# Shaping an antibody against a halocyanin domain protein

The target is a halocyanin domain protein from Archaea: MDEFPRRRLLSAAGGASVAALAGCLGGGDTDGPTPYDGYLRGANNFEAVADRTDASTVTVAVGANSGLSFAPAAVKISPETTVVWEWTGRGGQHNIVAGDGSFESEYYLKEGSSFSHTFESPGVYKYHCTPHQTQGMLGVIEVVEP

The starting antibody Fv, with its heavy and light chains each numbered sequentially, is: VH: QVQLQESGPGLVKPSETLSLTCTVSGFSVSKYKVHWVRQAPGKGLEWLGVILKSGRTYYNTPFTSRLTISVDTSKNQFSLKLSSVTAADTAVYYCAREDNVGLEHWGQGTLVTVSS VL: EIVLTQSPDFQSVTPKEKVTITCRASQSIEPSLHWYQQKPDQSPKLLIKHASQLQSGIPSRFSGSGSGTDFTLTINSLEAEDAATYYCQQNARWQPTFGQGTKLEIK

In silico complex, binder last:
Amino acid sequence: MDEFPRRRLLSAAGGASVAALAGCLGGGDTDGPTPYDGYLRGANNFEAVADRTDASTVTVAVGANSGLSFAPAAVKISPETTVVWEWTGRGGQHNIVAGDGSFESEYYLKEGSSFSHTFESPGVYKYHCTPHQTQGMLGVIEVVEP
Amino acid sequence: QVQLQESGPGLVKPSETLSLTCTVSGFSVSKYKVHWVRQAPGKGLEWLGVILKSGRTYYNTPFTSRLTISVDTSKNQFSLKLSSVTAADTAVYYCAREDNVGLEHWGQGTLVTVSS
Amino acid sequence: EIVLTQSPDFQSVTPKEKVTITCRASQSIEPSLHWYQQKPDQSPKLLIKHASQLQSGIPSRFSGSGSGTDFTLTINSLEAEDAATYYCQQNARWQPTFGQGTKLEIK
Repeated sequence: MDEFPRRRLLSAAGGASVAALAGCLGGGDTDGPTPYDGYLRGANNFEAVADRTDASTVTVAVGANSGLSFAPAAVKISPETTVVWEWTGRGGQHNIVAGDGSFESEYYLKEGSSFSHTFESPGVYKYHCTPHQTQGMLGVIEVVEP
Repeated sequence: QVQLQESGPGLVKPSETLSLTCTVSGFSVSKYKVHWVRQAPGKGLEWLGVILKSGRTYYNTPFTSRLTISVDTSKNQFSLKLSSVTAADTAVYYCAREDNVGLEHWGQGTLVTVSS
Repeated sequence: EIVLTQSPDFQSVTPKEKVTITCRASQSIEPSLHWYQQKPDQSPKLLIKHASQLQSGIPSRFSGSGSGTDFTLTINSLEAEDAATYYCQQNARWQPTFGQGTKLEIK
């Protein structure tokens, strides 16, 4: 039996109130929670949720590391924070697609391309790069009330 | 097209309250963040505060006790009040709309002189 | 409070020269730094957002670079209409701040 087939993930999806918590829950009785209902277990680069709740603008790199990741993979923000995704030019073409359909970018290849979105409502916004989703190019924006 | 226009009295006496209005067109005041910025004669730009779409405000620290920024959605206007003014508050006052990450649209500015 | 320090305060420049203006932040602001141009008796105009993203309608002789604490605005072949005061601004936090300004004059 795989003792840790996945890490715990807090769940909540697009446009809904945050129902997730950093606490316990998940598919099994593993020690500690897996954030975002295990979504980022498949991510190439997830280590910790970056707390940016004091920021009015946050930058996420598209094509980070070897080219198939968003950095940071998980970001916590407050309402009305603008997230700017900025392409590094690595890893081929990328896009950004929210699982709930609330935001979607064009495809870009070129370093310095950008896409931005201002988050209005608390919630957990899971997103991915379409061509690289199964290769671990996953991200989360968590919006919390201050 | 997006336009912002500051208006208000050009002369204010010391210790009184400076009141300005930013009348906007081409957008709804409920859909964008608006900042107030001032510039004393011959000096640089000084950020005063912002009102968010939610109505939440952030003020530059020295002004937190004197400054009020508000919105009137029925008139499509923003307002600034600065109480207890001194000669140091003489400046050109701007309102500016924040688009995604920058202040892309500015009013023409209005000079307010604080003088006895 | 995040303090932005520009250098130089003033520079007398010749047309067609390359001009570099720097902005240093008192703490990291990621690339959340923007550049504005202000001509005499005019409102400020956004030139560059997010350190390096040239605003629509701005001539390509303008460019920006930097991240963290050190940022640069470059004008690669100065033209006479570029005589103005230039300001950097950060909005990495909910209290944006401006640099003190850099005035360029044509010799």

All structures and binding effects described here are computed predictions, not measurements.

## The central loops and the target's strands

Trial 1. What consequence do heavy N100L and light S32A have for binding?

Prediction: Binding becomes stronger, and both substitutions enter the baseline. Heavy L100 keeps the backbone hydrogen bond to target T82 and packs against target S116, where the asparagine makes a hydrogen bond. Light A32 settles against target T57, which the serine only grazes. Nonpolar packing seems to suit these small strand residues, though either substitution could supply the gain.

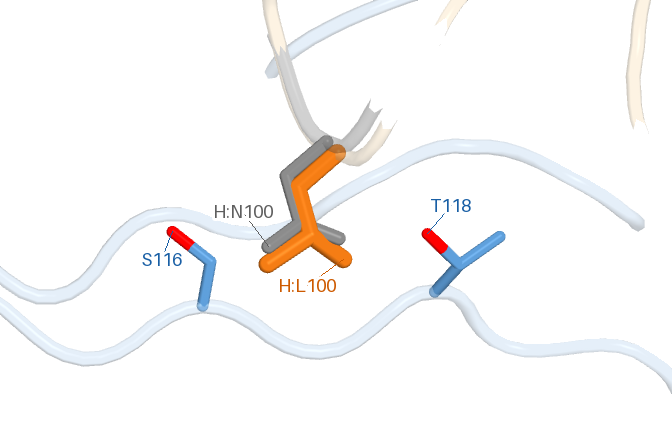
Heavy N100L beside target S116 and T118, with the old side chain gray, the new one orange and target residues blue. Each close-up shows one of several predicted models, with close polar atoms joined by dashes; the text follows the consensus of the predictions, so the two can differ.

Trial 2. Are heavy L52I and light R93M likely to make the antibody stickier?

Prediction: No, likely far less sticky. In the baseline, heavy L52 rests against target E80, while light R93 lies against target D54 and bonds through its backbone to target S56. The variant has no reliable pose, so its contacts are unknown. Altered branching or the loss of a positive charge beside an aspartate could be responsible.

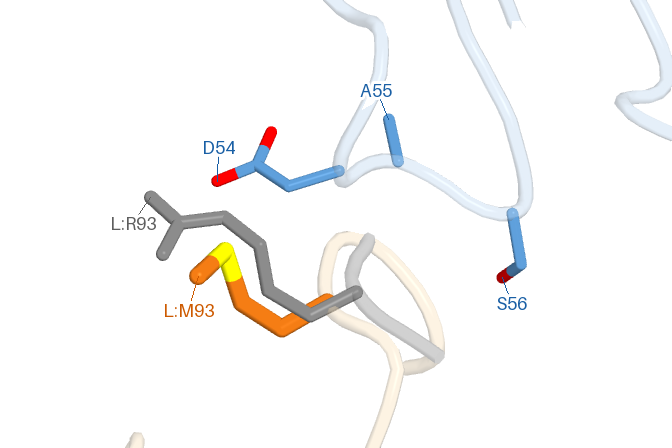
Light R93M near target D54, A55 and S56, with the variant laid onto the earlier design's pose.

Trial 3. Is binding enhanced by light P31L with light A92V?

Prediction: Yes, enhanced, and both are carried forward. Light L31 packs against target T59, as the proline does. Light V92 forms a backbone-to-backbone hydrogen bond with target S56, in a loop the alanine only brushes. Light W94 loses its contact with target D54, but better backbone alignment may outweigh that.

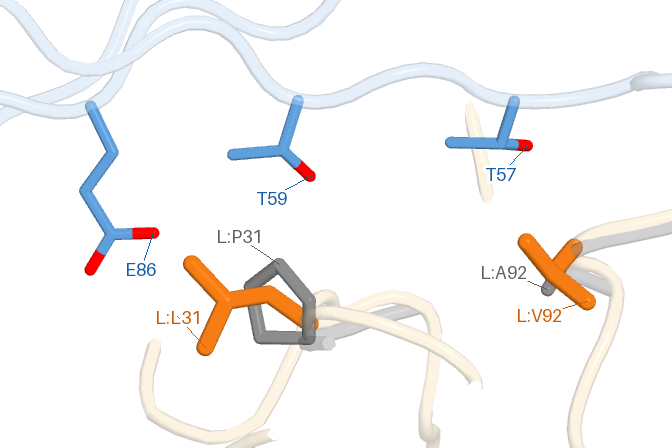
Light A92V and P31L with target T57, T59 and E86.

Trial 4. Do light A32N, H50N and R93H together favour or disfavour binding?

Prediction: They strongly disfavour it. Light N32 still meets target T57, but light N50 keeps only target V84, losing the histidine's hydrogen bond and packing with target T59. Light H93 gives up the salt bridge and packing with target D54, and light W94 loosens from target A55 and T81. These losses probably overwhelm a new contact between light L31 and target E86.

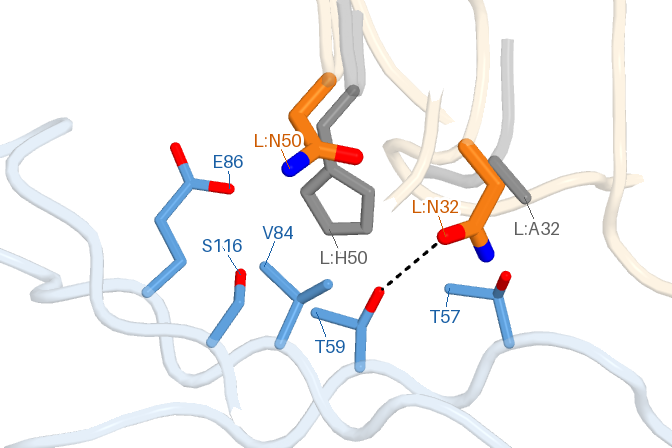
Light H50N and A32N among target T57, T59, V84 and E86.

Trial 5. True or false: the variant with light L31N and V92S binds about as well as the baseline?

Prediction: False; it binds worse. Light N31 trades packing against target T59 for a hydrogen bond to target E86, while light S92 preserves the backbone bond to target S56. Polar groups must shed water to bind, and the new bond may not repay that cost.

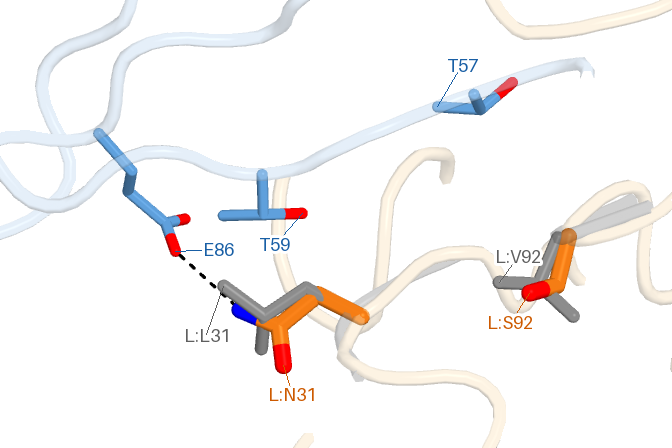
Light V92S and L31N with target T57, T59 and E86.

## Around target E80 and T57

Trial 6. What do heavy L52F and light L31I do to binding?

Prediction: Binding becomes much weaker. The baseline's heavy L52 packs against target E80 and its light L31 against target T59, but the variant cannot be placed with confidence. Trial 2 also replaces heavy L52 and ends the same way, hinting that leucine's shape matters there, although neither trial isolates it.

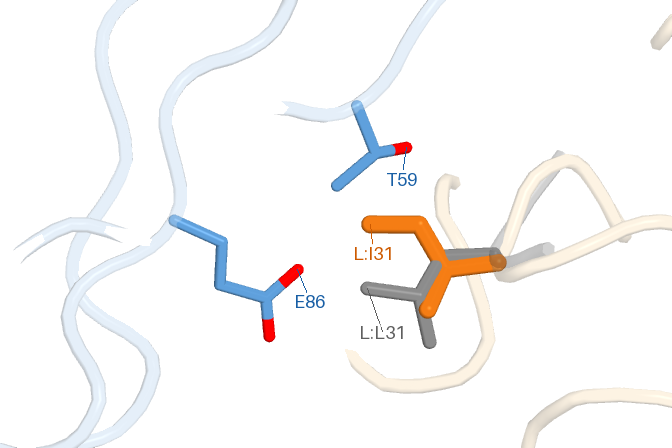
Light L31I near target T59 and E86, with the variant laid onto the earlier design's pose.

Trial 7. Are heavy K33S and light N91T likely to make the antibody stickier?

Prediction: No, likely much less sticky. Heavy K33 lies along target E80 and hydrogen-bonds to its backbone, whereas the short serine hardly reaches it. Light T91 keeps the backbone bond to target S56 but loses the asparagine's backbone and side-chain bonds to target T57. Both chains give up contacts, so either could explain the drop.

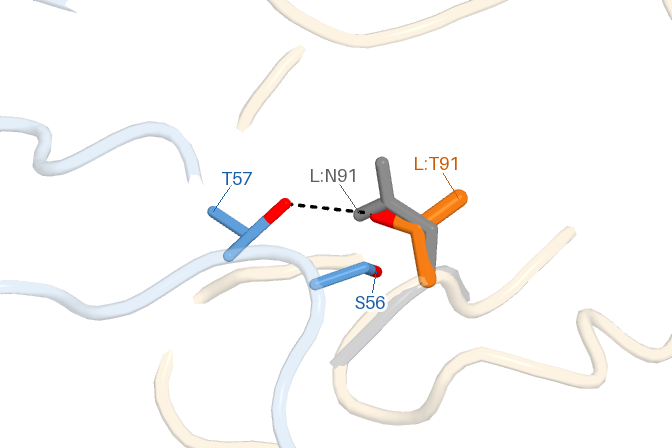
Light N91T beside target S56 and T57.

Trial 8. Is binding enhanced by light E30I with light N91S?

Prediction: No, greatly diminished. Light E30 forms a salt bridge with target R52 and a hydrogen bond to the backbone of target T59. Isoleucine's side chain can do neither and simply rests against that threonine. Light S91 also loses the bonds to target T57, and light W94 its bond to the backbone of target A55. Packing seems a poor replacement for this polar network.

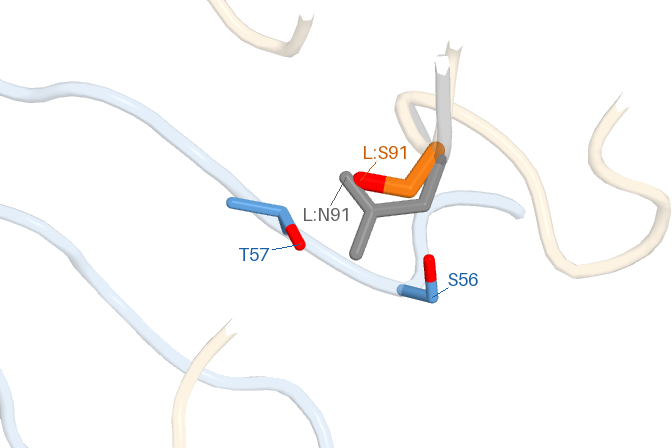
Light N91S beside target S56 and T57.

## Across target R52, T59 and E86

Trial 9. Do light E30W and L31Y favour or disfavour binding?

Prediction: They disfavour it heavily. Light Y31 spreads across target R7, T59 and E86, but light W30 only skims target T59, with the glutamate's salt bridge and hydrogen bond gone. Light A32 also leaves target T57, and light H50 leaves target T59. The neighbouring bulky rings may push the light chain out of position.

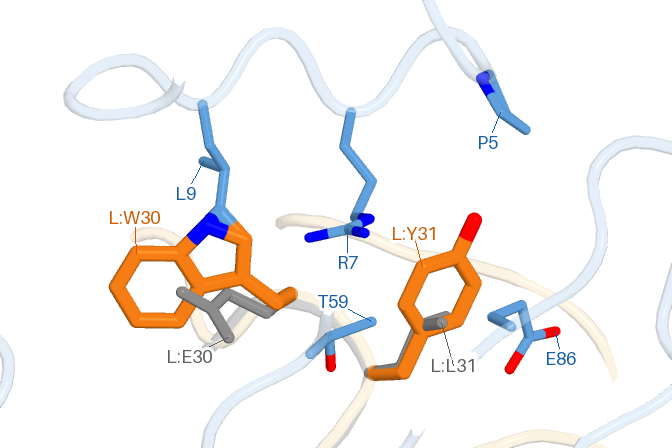
Light E30W and L31Y near target R7, T59 and E86, with the old binder laid onto the new pose.

Trial 10. True or false: heavy L100H with light E30Q binds about as well as the baseline?

Prediction: False; the variant binds worse. Light Q30 retains the bond to the backbone of target T59 but, being neutral, loses the salt bridge to target R52. Heavy H100 loses the backbone bond to target T82 and the packing against target S116, and light H50 stops packing against target T59. The missing charge plausibly matters, but so may these other losses.

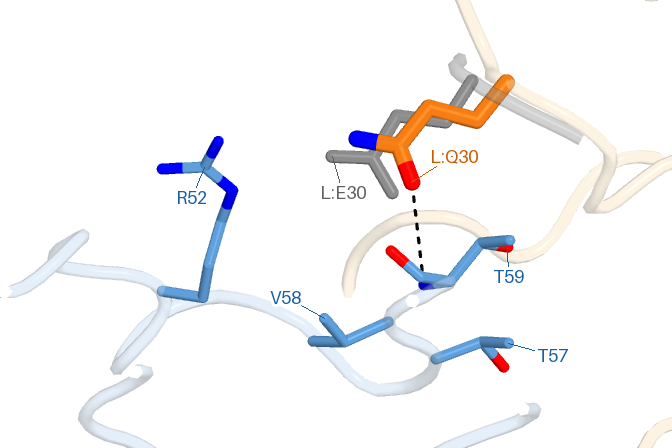
Light E30Q with target R52, T57, V58 and T59.

Trial 11. What consequence do heavy K33S, light L31K and light S52N have for binding?

Prediction: Binding becomes weaker. Light K31 leaves target T59 to pack against target E86 and form a salt bridge with it. Light N52 hydrogen-bonds to the same glutamate, which the serine scarcely reaches. Heavy S33, however, again lets go of target E80, and the new polar contacts apparently cannot make up the difference.

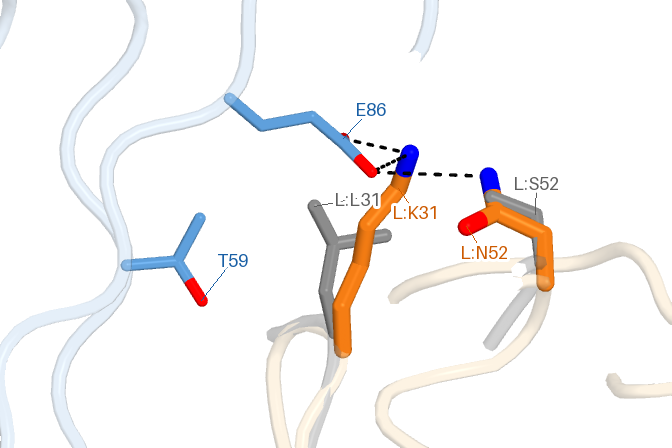
Light L31K and S52N with target T59 and E86.

## The third loops and their neighbours

Trial 12. Are light N91G and V92Y likely to make the antibody stickier?

Prediction: Yes, likely stickier, and both join the baseline. Light G91 loses the side-chain bond to target T57 but, unlike threonine or serine here, keeps backbone bonds to both target S56 and T57. Light Y92 preserves its backbone pairing and adds packing against target A55.

Nearby, light E30, L31 and W94 gain packing against target T59, E86 and D54 respectively, while light H50 stops packing against target T59. A flexible glycine beside a broad ring may let the loop sit more snugly.

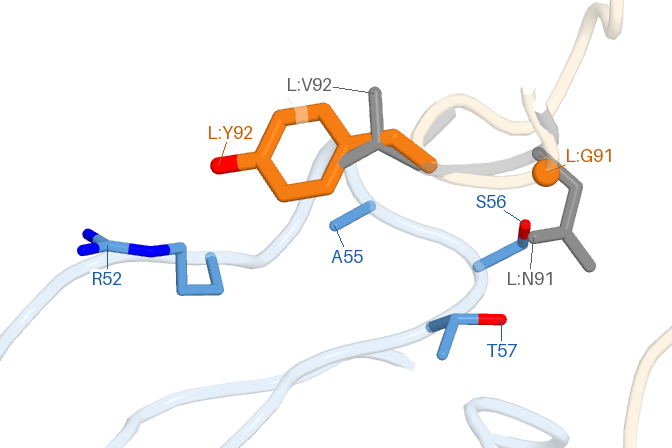
Light V92Y and N91G with target R52, A55, S56 and T57.

Trial 13. Is binding enhanced by heavy L100T with light G91I?

Prediction: No, diminished. Light I91 keeps the backbone bonds and adds packing against target T57, and light H50 packs against target T59 again. Heavy T100 still bonds to target T82 but no longer covers target S116. That lost contact may be the cost, or isoleucine may strain the light loop in a way the contacts do not reveal.

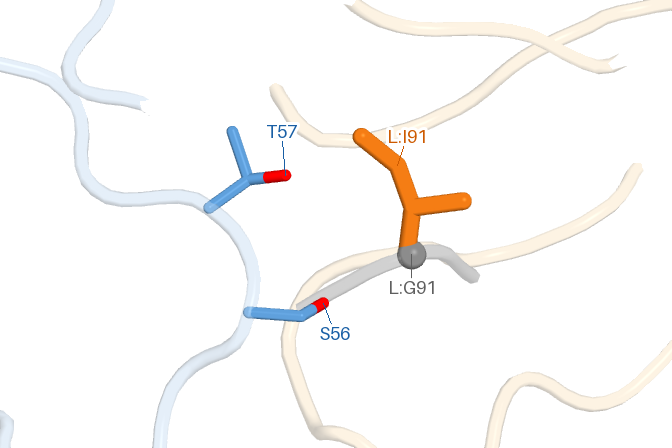
Light G91I beside target S56 and T57.

Trial 14. Do heavy G102A, light L31G and light P96S favour or disfavour binding?

Prediction: They favour it, and all three enter the baseline. Light G31 gives up the leucine's packing against target T59 and E86, while light H50 now packs against both and hydrogen-bonds to the glutamate. Removing the leucine may make room for the histidine.

The gain comes despite light E30 losing packing against target T59, and light G91 and R93 losing backbone bonds to target S56. Heavy 102 and light 96 make no lasting target contact before or after, so any contribution from them is presumably indirect.

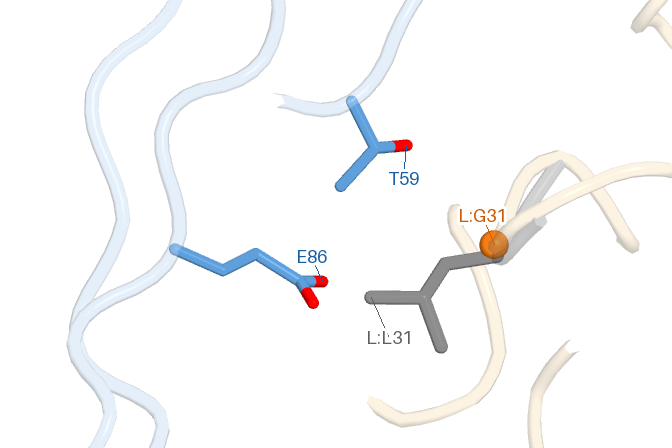
Light L31G with target T59 and E86.

## The second loops and target R52

Trial 15. True or false: heavy K53Y with light E30S binds about as well as the baseline?

Prediction: False; the variant binds worse. Heavy Y53 keeps the contacts with target E80 but replaces the salt bridge to target E120 with packing. Light S30 hydrogen-bonds to target T59 and loses the bridge to target R52. Among other shifts, light H50 loses its bond to target E86. Heavy R56 gains a salt bridge to target E80, apparently too little to compensate.

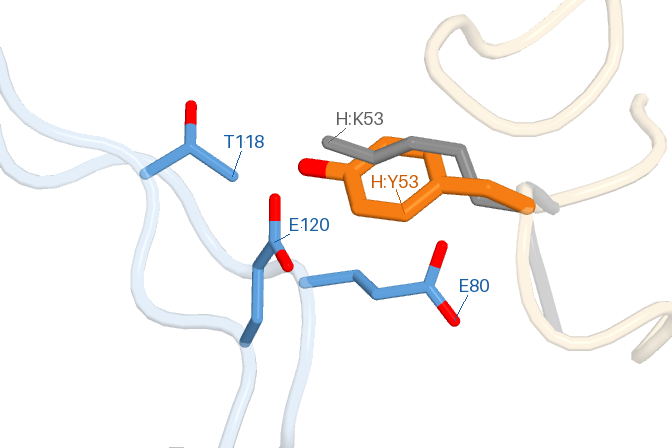
Heavy K53Y with target E80, T118 and E120.

Trial 16. What do heavy R56F and light E30R do to binding?

Prediction: Binding becomes far weaker. Light R30 puts a positive charge beside target R52, likely turning attraction into repulsion, and loses the bond to the backbone of target T59. Heavy F56 lacks the arginine's contact with target P146. The third light loop regains hydrogen bonds to target A55 and S56, which seems insufficient.

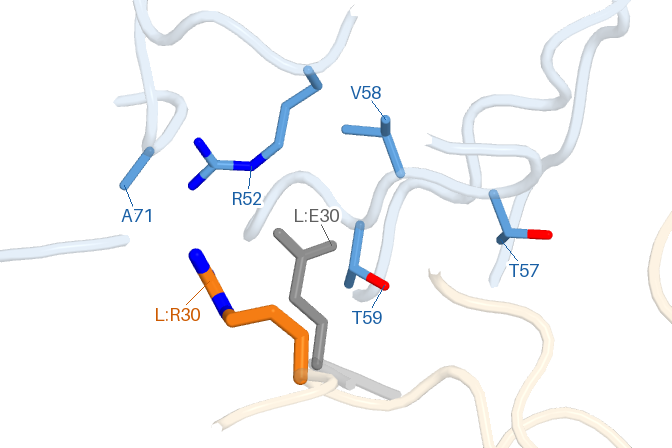
Light E30R near target R52, T57, V58 and T59.

Trial 17. Are light E30W and Q53N likely to make the antibody stickier?

Prediction: No, likely far less sticky. Light W30 packs against target T59 but forfeits the glutamate's salt bridge and hydrogen bond, and light H50 loses its own packing there. Light N53, a carbon shorter than glutamine, no longer bonds to target S114. These losses probably outweigh the restored backbone bonds to target S56.

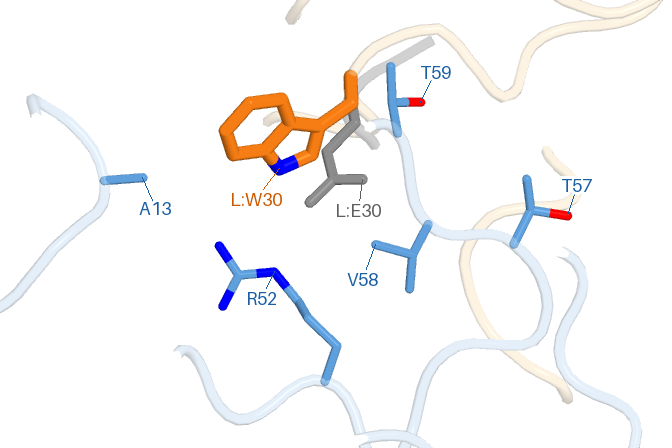
Light E30W near target R52, T57, V58 and T59.

## The whole interface

The best design comes from trial 14 and is predicted to bind far better than the start, with a confidently modelled interface. It carries heavy N100L and G102A, plus light P31G, S32A, N91G, A92Y and P96S.

Its sequence is: VH: QVQLQESGPGLVKPSETLSLTCTVSGFSVSKYKVHWVRQAPGKGLEWLGVILKSGRTYYNTPFTSRLTISVDTSKNQFSLKLSSVTAADTAVYYCAREDLVALEHWGQGTLVTVSS VL: EIVLTQSPDFQSVTPKEKVTITCRASQSIEGALHWYQQKPDQSPKLLIKHASQLQSGIPSRFSGSGSGTDFTLTINSLEAEDAATYYCQQGYRWQSTFGQGTKLEIK

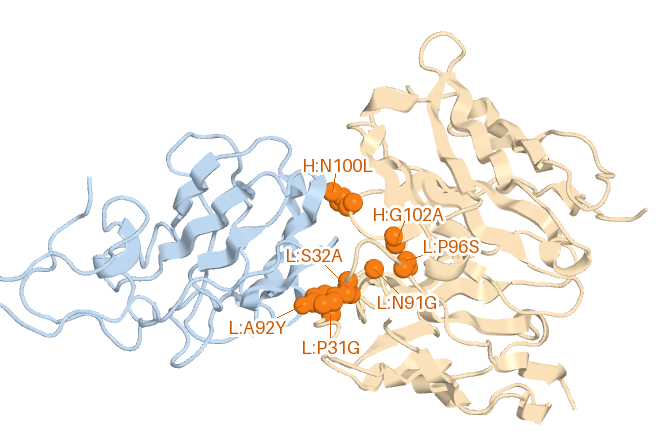
The whole final complex, with the target pale blue, the binder pale orange and side chains that differ from the start as orange spheres.

What does this target want from a binder? Every trial combines substitutions, so preferences at single positions remain inferences.

The predictions favour complementary charges: an acid at light 30 facing target R52, and positive side chains at light 93 and heavy 53 facing target D54 and E120. The case is strongest for light E30, since every variant replacing it fares worse. Around target E80, they favour keeping the long heavy K33 and the leucine at heavy 52, alongside hydrogen bonding from the untested heavy S54.

Along the target's strands, the predictions favour a close fit: heavy L100 against target S116, a small light A32 against target T57, and light Q53 long enough to reach target S114. Light H50 offers both a ring and polar atoms across target T59, V84 and E86, with glycine at light 31 perhaps leaving it room. In the third light loop, glycine at 91 bonds to target T57, tyrosine at 92 bonds to target R52 and S56, and the unchanged light W94 spans the segments around target A55 and E80.

The predictions argue against removing or reversing the charge at light 30, crowding light 30 and 31 with aromatic rings, and shortening side chains that already reach a polar partner. They favour a new contact mainly when the established salt bridges and the hold on target E80 survive it.